A proline sits among the exposed strands of this site, beside a leucine, a tyrosine and a tryptophan, with basic side chains nearby. The target is a TonB C-terminal domain-containing protein from Burkholderiales, and the binder is a nanobody.

Target: MPSAGPASTAPATDGSTAPAAAAPPARIDLPSASAAYLSNPPPPYPPLSRRLGEQGKVVVRVRIEADGTASAAEVRTSSGFERLDQAALQTVLRWKYVPGKRNGVPEAMWYLIPIQFVLE

Starting nanobody: QVQLQESGGGLVQAGGSLRLSCAASGSDFSGALMGWYRQAPGKQREFVAISFQGSEFYAGSVKGRFTISRDNAKNTVYLQMNSLEPEDTAVYYCNVETVDDDYWGQGTQVTVSA

Predicted starting complex, target first:
């Protein structure tokens, strides 16, 4: 029996019958770090930064995979203190996320996360 | 093409109030950080406040006096500045930050007289 089953994808006829499924613009749902069940703790305040009175805001750009894990992170906006920036980076890399979705299907996306270090 | 239109600056006496607004257009900003920085003469630009996904973040120097709010339907962010002090005198810049790009307004002057 020939293994060439139904090579029914006749090249010239197949592609021409599909109307361009000019789908509406894709529905994009952004990732999230804030759902309560994720239990994402804030970064620990570095002890030397607390002693020195260092405060600030870090914006981290993070790559969130379809499975809800972070695969990469980089500082987009520094707090002005590298120790705070590094604490934020290490923390967001350990967090769990609701992944971004395209038309309801999880896919990897970049996400911005502001982290603020404030002393009481 | 992204455009930011700031308004609401001016001259006010200490203890007074001003409300800044910044309308953004030209993109979908639903996942963006939108907020305000300021720069006083001879100083570096500093963070004031941002709004991100229903949360608000403030610099320590303005917390309790300034309130940021956001109208996502209008892509507009507001800064209500109360109990103004001469140290708040600066050019205030609207900032919109997306995962790909960073956008700045032209700045609006706020001057607080003693």
């Amino acid at each position: 029996m020939p293994s060439a089953g139904p090579a029914s994808t006749a090249p010239a006829t197949d592609g021409s019958t599909a109307p361009a499924a000019a789908a509406p613009p894709a529905r994009i749902d952004l990732p999230s770090a804030s759902a309560a069940y994720l239990s994402n703790p804030p970064p620990p305040y570095p002890p030397l930064s607390r002693r020195l009175g260092e405060q600030g805001k870090v914006v981290v750009r993070v790559r969130i995979e379809a499975d809800g894990t972070a695969s990469a992170a980089e500082v987009r906006t520094s707090s002005g203190f590298e120790r705070l920036d590094q604490a934020a980076l290490q923390t967001v890399l350990r967090w769990k996320y609701v992944p971004g979705k395209r038309n309801g299907v999880p896919e990897a996306m970049w996400y911005l996360i502001p982290i603020q270090f404030v002393l009481e | 093409q992204v455009q930011l239109q700031e308004s609401g600056g001016g001259l006010v006496q200490a203890g007074g109030s001003l409300r800044l607004s910044c309308a953004a257009s030209g993109s979908d900003f639903s996942g963006a950080l939108m907020g305000w920085y300021r720069q006083a003469p001879g100083k570096q630009r500093e963070f004031v406040a941002i709004s991100f996904q229903g949360s608000e973040f403030y610099a320590g120097s303005v917390k309790g006096r300034f309130t940021i709010s956001r109208d996502n339907a209008k892509n507009t962010v507001y800064l209500q500045m109360n109990s103004l002090e001469p140290e708040d005198t600066a050019v205030y810049y609207c900032n919109v930050e997306t995962v790909d790009d960073d956008y700045w307004g032209q700045g609006t002057q706020v001057t607080v007289s003693a």

Every structure and effect described here comes from a computer prediction, with nothing measured. Numbering is sequential along each chain, with no antibody scheme applied. Changes are always to the binder, and target residues are marked as such. Each design is compared with the reference, the best design so far.

## Design 1

Q: In CDR2, F52 rests against target Y111 and P114, and the backbone of Y58 hydrogen-bonds to target Q116. Is the F52→Q, Y58→K variant predicted to bind less well than the starting nanobody?

A: No, far better, and it becomes the reference. Q52 still touches target Y111 and adds a hydrogen bond to the backbone of target L112, while K58 keeps the backbone bond. An amide can satisfy an exposed strand edge as phenylalanine cannot, which may explain the gain, though neither change is tested alone.

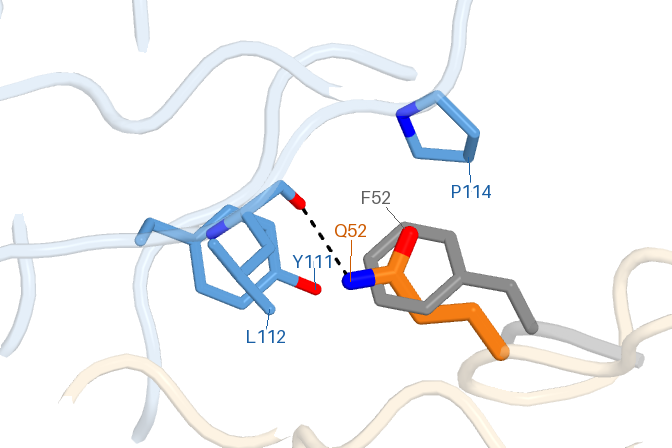
F52→Q near target Y111, L112 and P114, with the old side chain gray, the new one orange and target residues blue. The close-ups each come from a single predicted structure, whose polar contacts are dashed; a bond that most other predictions lack is treated as absent in the text.

## Design 2

Q: F57 in CDR2 touches target P114. E97 in CDR3 lies against target R76 and L112, salt-bridging the arginine and hydrogen-bonding to target T77. Do F57→L and E97→Q diminish predicted binding?

A: No, it is enhanced, and both carry forward. L57 meets target Q116, and Q97 keeps everything but the salt bridge. A neutral amide may be easier to bury beside leucine than a charge.

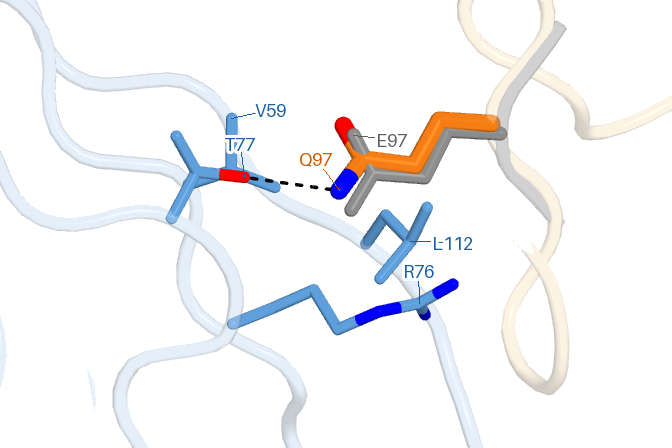
E97→Q with target V59, R76, T77 and L112.

## Design 3

Q: L33 in CDR1 sits against target V59, L112 and P114, while S55 in CDR2 has no consistent partner. Are L33→I and S55→R harmful or helpful to the modelled complex?

A: Helpful, so this is the new reference. I33 covers the same hydrophobic patch, and R55 grazes target S34. Binder Q53 settles against target L30 and Y111 as Q52 leaves that tyrosine. The loop may be better seated, through either change.

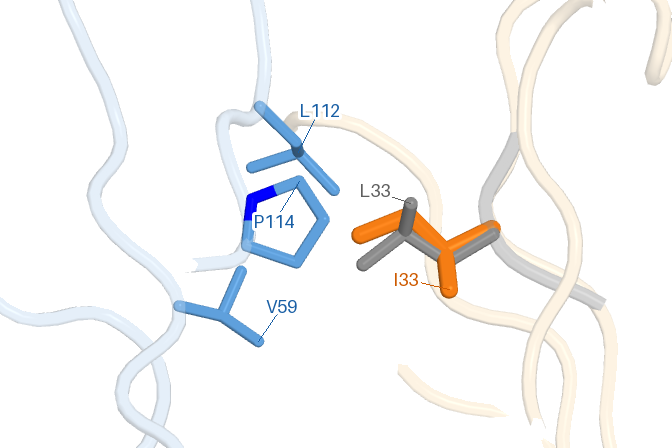
L33→I with target V59, L112 and P114.

## Design 4

Q: L57 now touches target P114 and Q116, and D100 in CDR3 forms a salt bridge with target R61. Do L57→F and D100→E weaken or strengthen predicted binding?

A: Neither; it is steady, and the reference stays. F57 keeps leucine's partners, but the longer E100 only brushes target R61 and R76. Binder Q53 loses its packing and D101 its backbone bond. The salt bridge seems dispensable, perhaps because water competes for it.

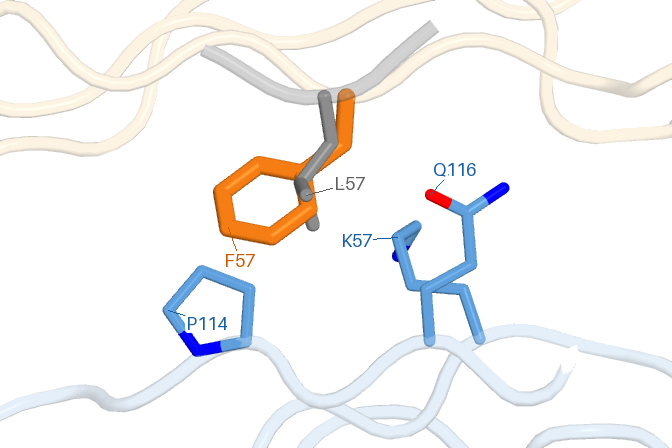
L57→F with target K57, P114 and Q116.

## Design 5

Q: Binder S30 in CDR1 skims target L30, and the backbone of D101 in CDR3 hydrogen-bonds to target R76. Is the S30→G, D101→E variant expected to bind less well?

A: No, about as well, and neither change is kept. G30 and E101 repeat the old contacts. A glancing touch and a backbone bond probably ask little of these side chains.

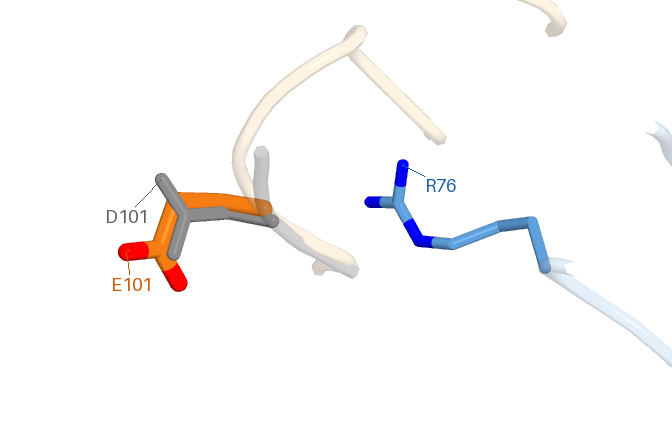
D101→E with target R76.

## Design 6

Q: G31 in CDR1 lightly touches target L30 and Y111, and D102 in CDR3 grazes target R76. Do G31→M and D102→G diminish computed binding?

A: Yes, greatly. M31 presses against target L30, G102 stays marginal, and the nanobody shifts. Binder L57 leaves target Q116, V99 leaves target Y111, and the D100 salt bridge breaks. Methionine may need more room than there is, or glycine may loosen CDR3.

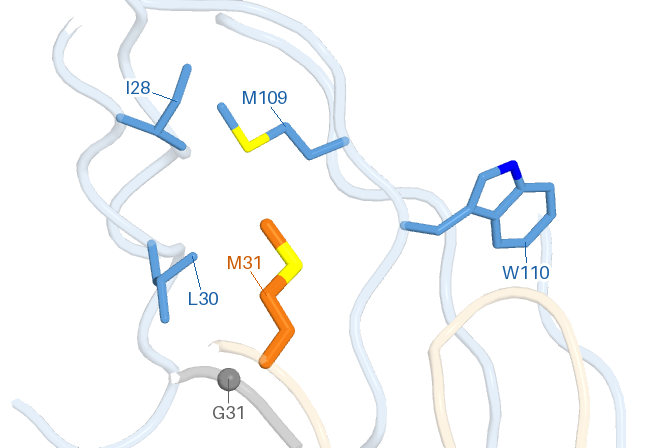
G31→M with target I28, L30, M109 and W110.

## Design 7

Q: L57 contacts target P114 and Q116, and D101 has its backbone bond to target R76. Are L57→Q and D101→T predicted to be harmful or helpful?

A: Neither; they are roughly neutral, and the reference stands. Q57 keeps both partners and hydrogen-bonds to the backbone of target P114. T101 only brushes target R76, and the D100 salt bridge goes. Both positions look tolerant, although a gain could be hiding a loss.

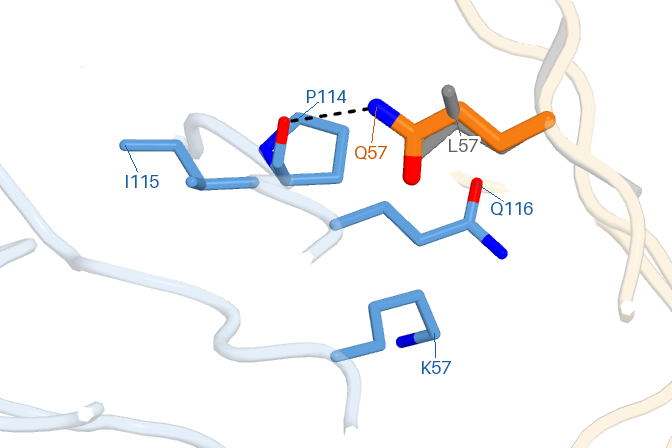
L57→Q with target K57, P114, I115 and Q116.

## Design 8

Q: I50 in CDR2 lies against target K57 and P114, and D102 is at the fringe of target R76. Do I50→P and D102→F weaken or strengthen predicted binding?

A: They weaken it sharply, leaving no reliable placement of the nanobody. Proline lacks a backbone NH and could disrupt the strand at position 50, though replacing an exposed acid with a ring may also matter.

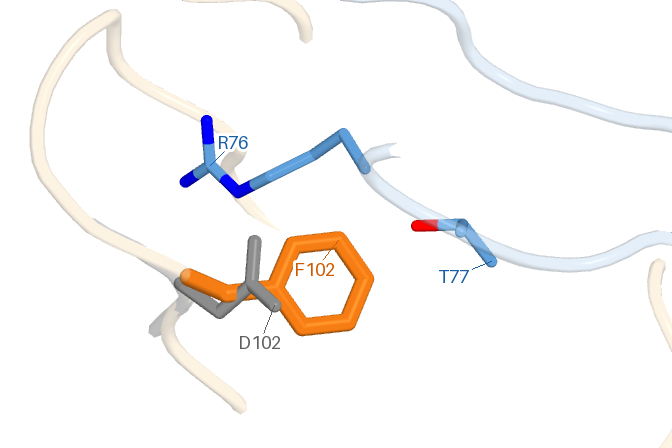
D102→F overlaid on the reference pose, with target R76 and T77.

## Design 9

Q: G31 skims target L30 and Y111, and the backbone of T98 in CDR3 hydrogen-bonds to target R76. Is the G31→V, T98→V variant predicted to bind less well?

A: Yes, far less well, and its position on the target is uncertain. Valine resembles threonine in shape but lacks the hydroxyl, and it cannot bend a backbone as glycine does. Either difference could unsettle a loop.

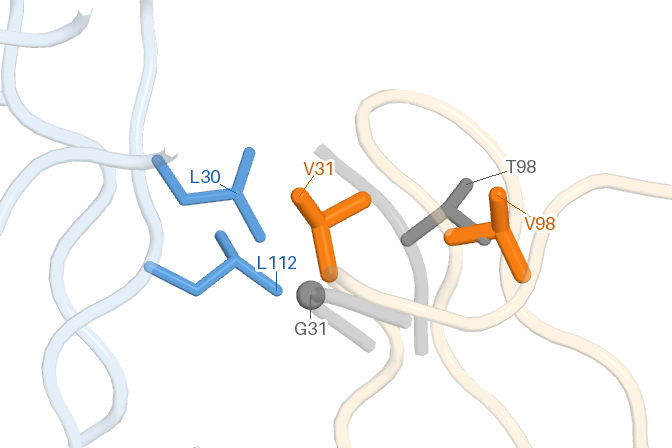
G31→V and T98→V overlaid on the reference pose, with target L30 and L112.

## Design 10

Q: V99 in CDR3 nestles against target W110, Y111 and L112, with backbone bonds to target R61 and R76. D101 also bonds to that R76. Do V99→E and D101→G diminish modelled binding?

A: Yes, severely. E99 salt-bridges target R61 in place of D100 and still touches target W110, but valine's other contacts and the bond from position 101 are gone. A charge is probably a poor trade for hydrophobic packing here, and glycine may add slack.

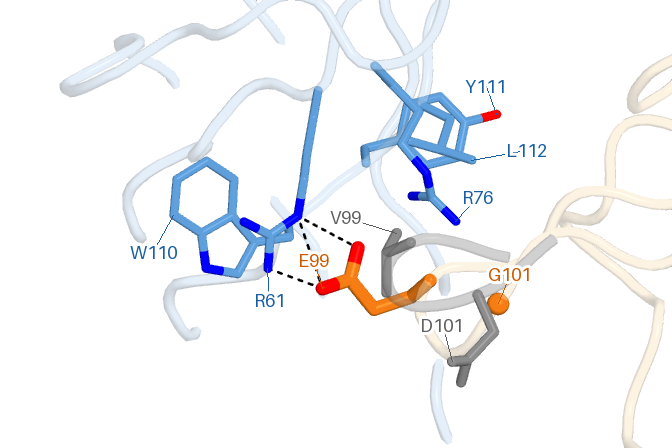
V99→E and D101→G with target R61, R76, W110, Y111 and L112.

## Design 11

Q: Q52 hydrogen-bonds to the backbone of target L112, and Q97 to target T77. Are Q52→F and Q97→K harmful or helpful to the predicted complex?

A: Very harmful. F52 lies against target Y111, L112 and P114, and K97 touches target T77, but neither keeps its hydrogen bond. Binder Q53 also leaves target L30. This fits a preference for glutamine at 52, and lysine may be unwelcome near target R76.

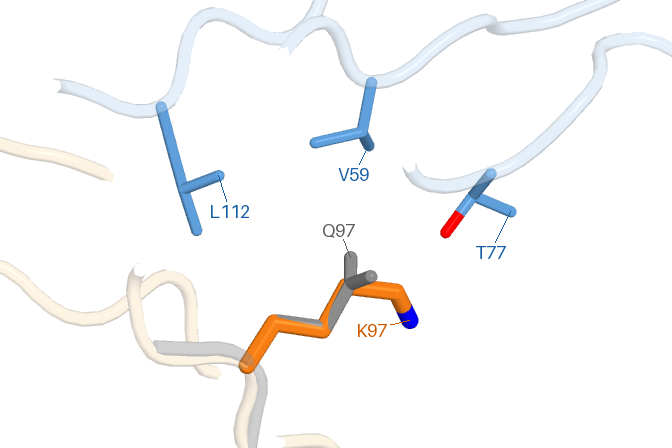
Q97→K with target V59, T77 and L112, the old binder overlaid on the new pose.

## Design 12

Q: G31 is close to target L30 and Y111, and V99 sits against target W110, Y111 and L112. Do G31→L and V99→M weaken or strengthen computed binding?

A: They weaken it greatly. L31 reaches target I28 and L30. M99 keeps valine's packing but touches target R61 without the backbone bond to it. Despite fresh contacts from binder F47 and Q97, I33 loses target V59 and Q53 loses target Y111. The added bulk may lever neighbors out of place.

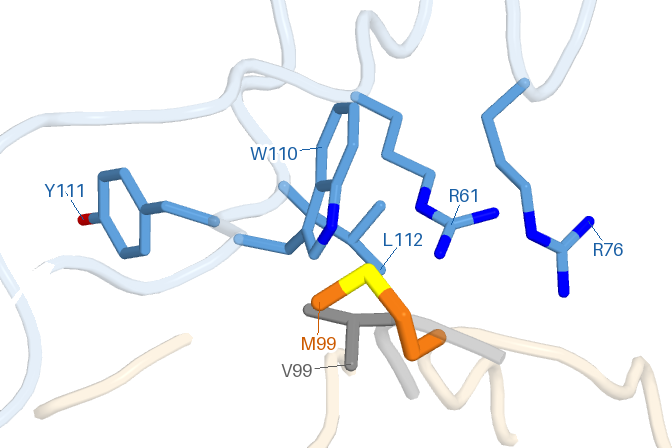
V99→M with target R61, R76, W110, Y111 and L112.

## Design 13

Q: R55 grazes target S34, and T98 has its backbone bond to target R76. Is the R55→S, T98→A variant expected to bind less well?

A: Yes, less well. A98 keeps the bond, but S55 has no lasting contact. Binder Q53 loses its packing as Q52 returns to target Y111, and V99 trades target L112 for R61. This partly reverses design 3, hinting that a long side chain at 55 helps seat CDR2, although the lost hydroxyl at 98 may count too.

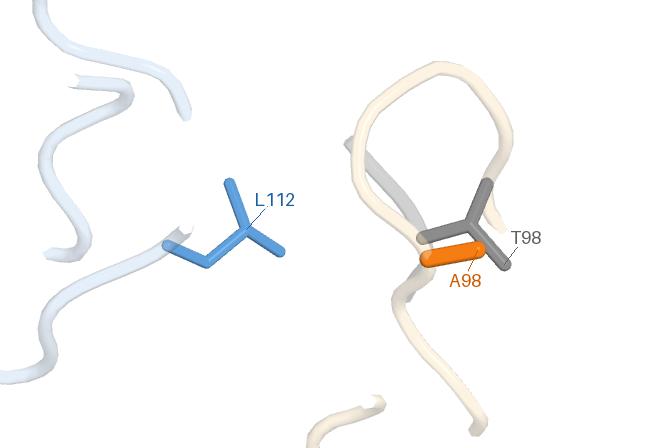
T98→A with target L112.

## Design 14

Q: I33 covers target V59, L112 and P114, while D102 makes slight contact with target R76. Do I33→V and D102→W diminish predicted binding?

A: Yes, drastically, and no dependable arrangement emerges. Valine may underfill the patch. However, designs 6 and 8 also replace D102 and fare badly, so this acid may matter in a way its contacts do not explain.

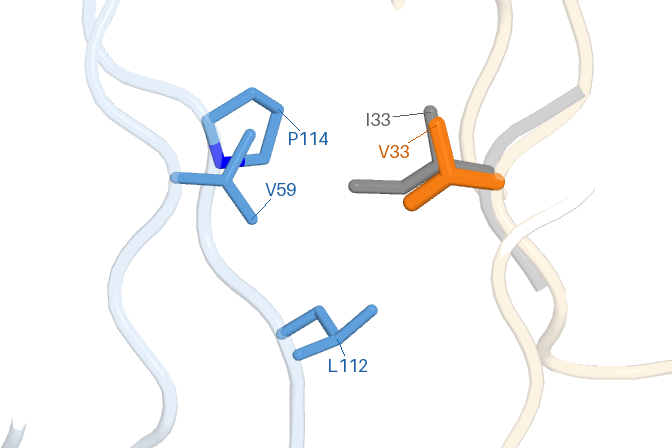
I33→V overlaid on the reference pose, with target V59, L112 and P114.

## Design 15

Q: R55 lies at the edge of target S34, and T98 bonds through its backbone to target R76. Are R55→K and T98→S harmful or helpful to the modelled complex?

A: Neither; the effect is roughly neutral, and the reference stays. K55 rests on target S34, S98 keeps the bond, and binder Q97 regains target R76 and L112. Unlike design 13, this pair preserves a long basic side chain and a hydroxyl, either of which may be what counts.

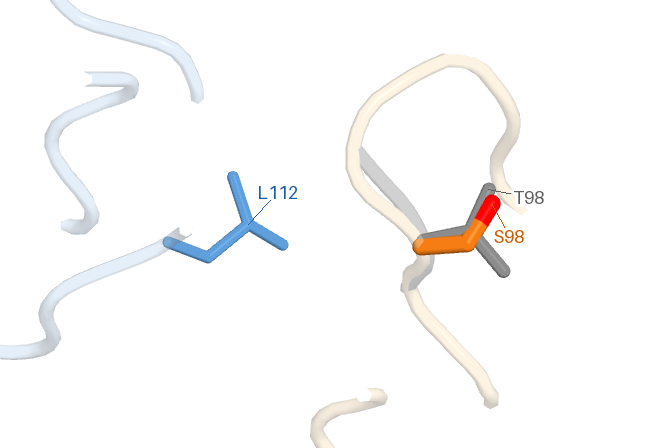
T98→S with target L112.

## Design 16

Q: I33 meets target V59, L112 and P114, and the T98 backbone meets target R76. Do I33→Y and T98→H weaken or strengthen predicted binding?

A: They weaken it greatly, and the nanobody cannot be placed with confidence. Tyrosine may overfill the space that suits leucine and isoleucine, or histidine may distort CDR3.

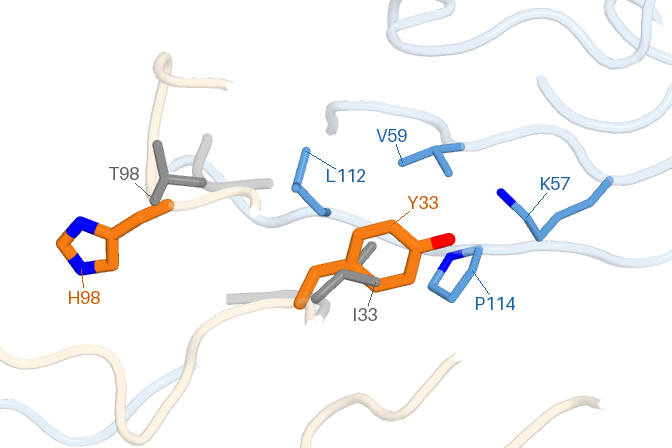
I33→Y and T98→H overlaid on the reference pose, with target K57, V59, L112 and P114.

## Design 17

Q: Q97 hydrogen-bonds to target T77, and the adjacent T98 backbone to target R76. Is the Q97→W, T98→D variant predicted to bind less well?

A: Yes, far less well. The nanobody docks differently, with W97 against target K57, V59, P114, I115 and Q116, and D98 without a stable partner. The big ring seems to find a hydrophobic surface at the expense of the original fit, though aspartate may share the blame.

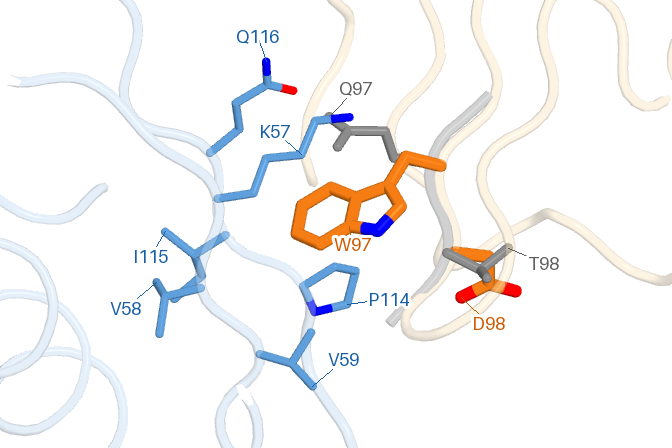
Q97→W and T98→D with target K57, V58, V59, P114, I115 and Q116, the old binder overlaid on the new pose.

## Design 18

Q: Q52 bonds to the backbone of target L112, and L57 touches target P114 and Q116. Do Q52→H and L57→F diminish computed binding?

A: Yes, it is diminished. H52 lies against target Y111 and P114 without the hydrogen bond, F57 keeps only the proline, and binder Q53 leaves target L30. Since F57 is tolerated in design 4, the lost amide is the likelier cause.

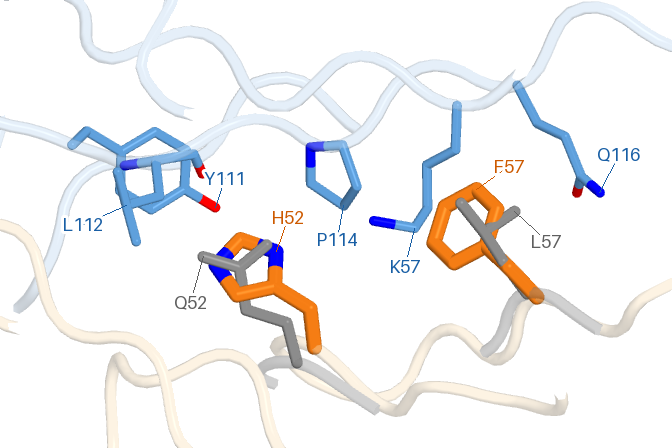
Q52→H and L57→F with target K57, Y111, L112, P114 and Q116.

## What the target wants

The best design overall is design 3, carrying L33→I, F52→Q, S55→R, F57→L, Y58→K and E97→Q. Its interface is modelled with confidence, and it is predicted to bind far better than the start.

Final nanobody: QVQLQESGGGLVQAGGSLRLSCAASGSDFSGAIMGWYRQAPGKQREFVAISQQGRELKAGSVKGRFTISRDNAKNTVYLQMNSLEPEDTAVYYCNVQTVDDDYWGQGTQVTVSA

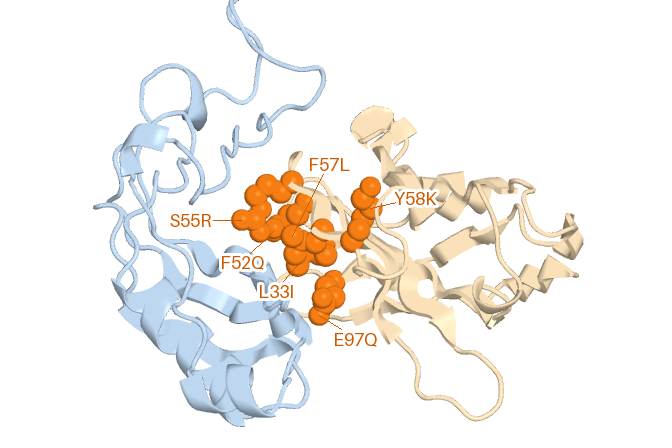
The final complex, with the target pale blue, the binder pale orange and side chains that differ from the start as orange spheres.

Because the changes come in pairs, preferences at single positions are inferences. The predictions favor medium aliphatic side chains at the center: binder I33 over target V59, L112 and P114, I50 beside that proline, and V99 against target W110, Y111 and L112.

Around these they favor neutral amides, with binder Q52 bonding to the backbone of target L112, Q53 to target Y111 and Q97 to target T77. Framework Y37 and F47 meet target K57, while the binder's backbone holds target Q116 from position 58 and target R61 and R76 from CDR3. Threonine or serine suits binder position 98, and arginine or lysine suits 55. Binder positions 30, 57, 100 and 101 allow some variation.

The predictions argue against enlarging binder G31, replacing D102, introducing proline at 50, or placing rings at 33, 52, 97 or 98. They also give no reason to chase salt bridges to the target's arginines, least of all at the cost of V99.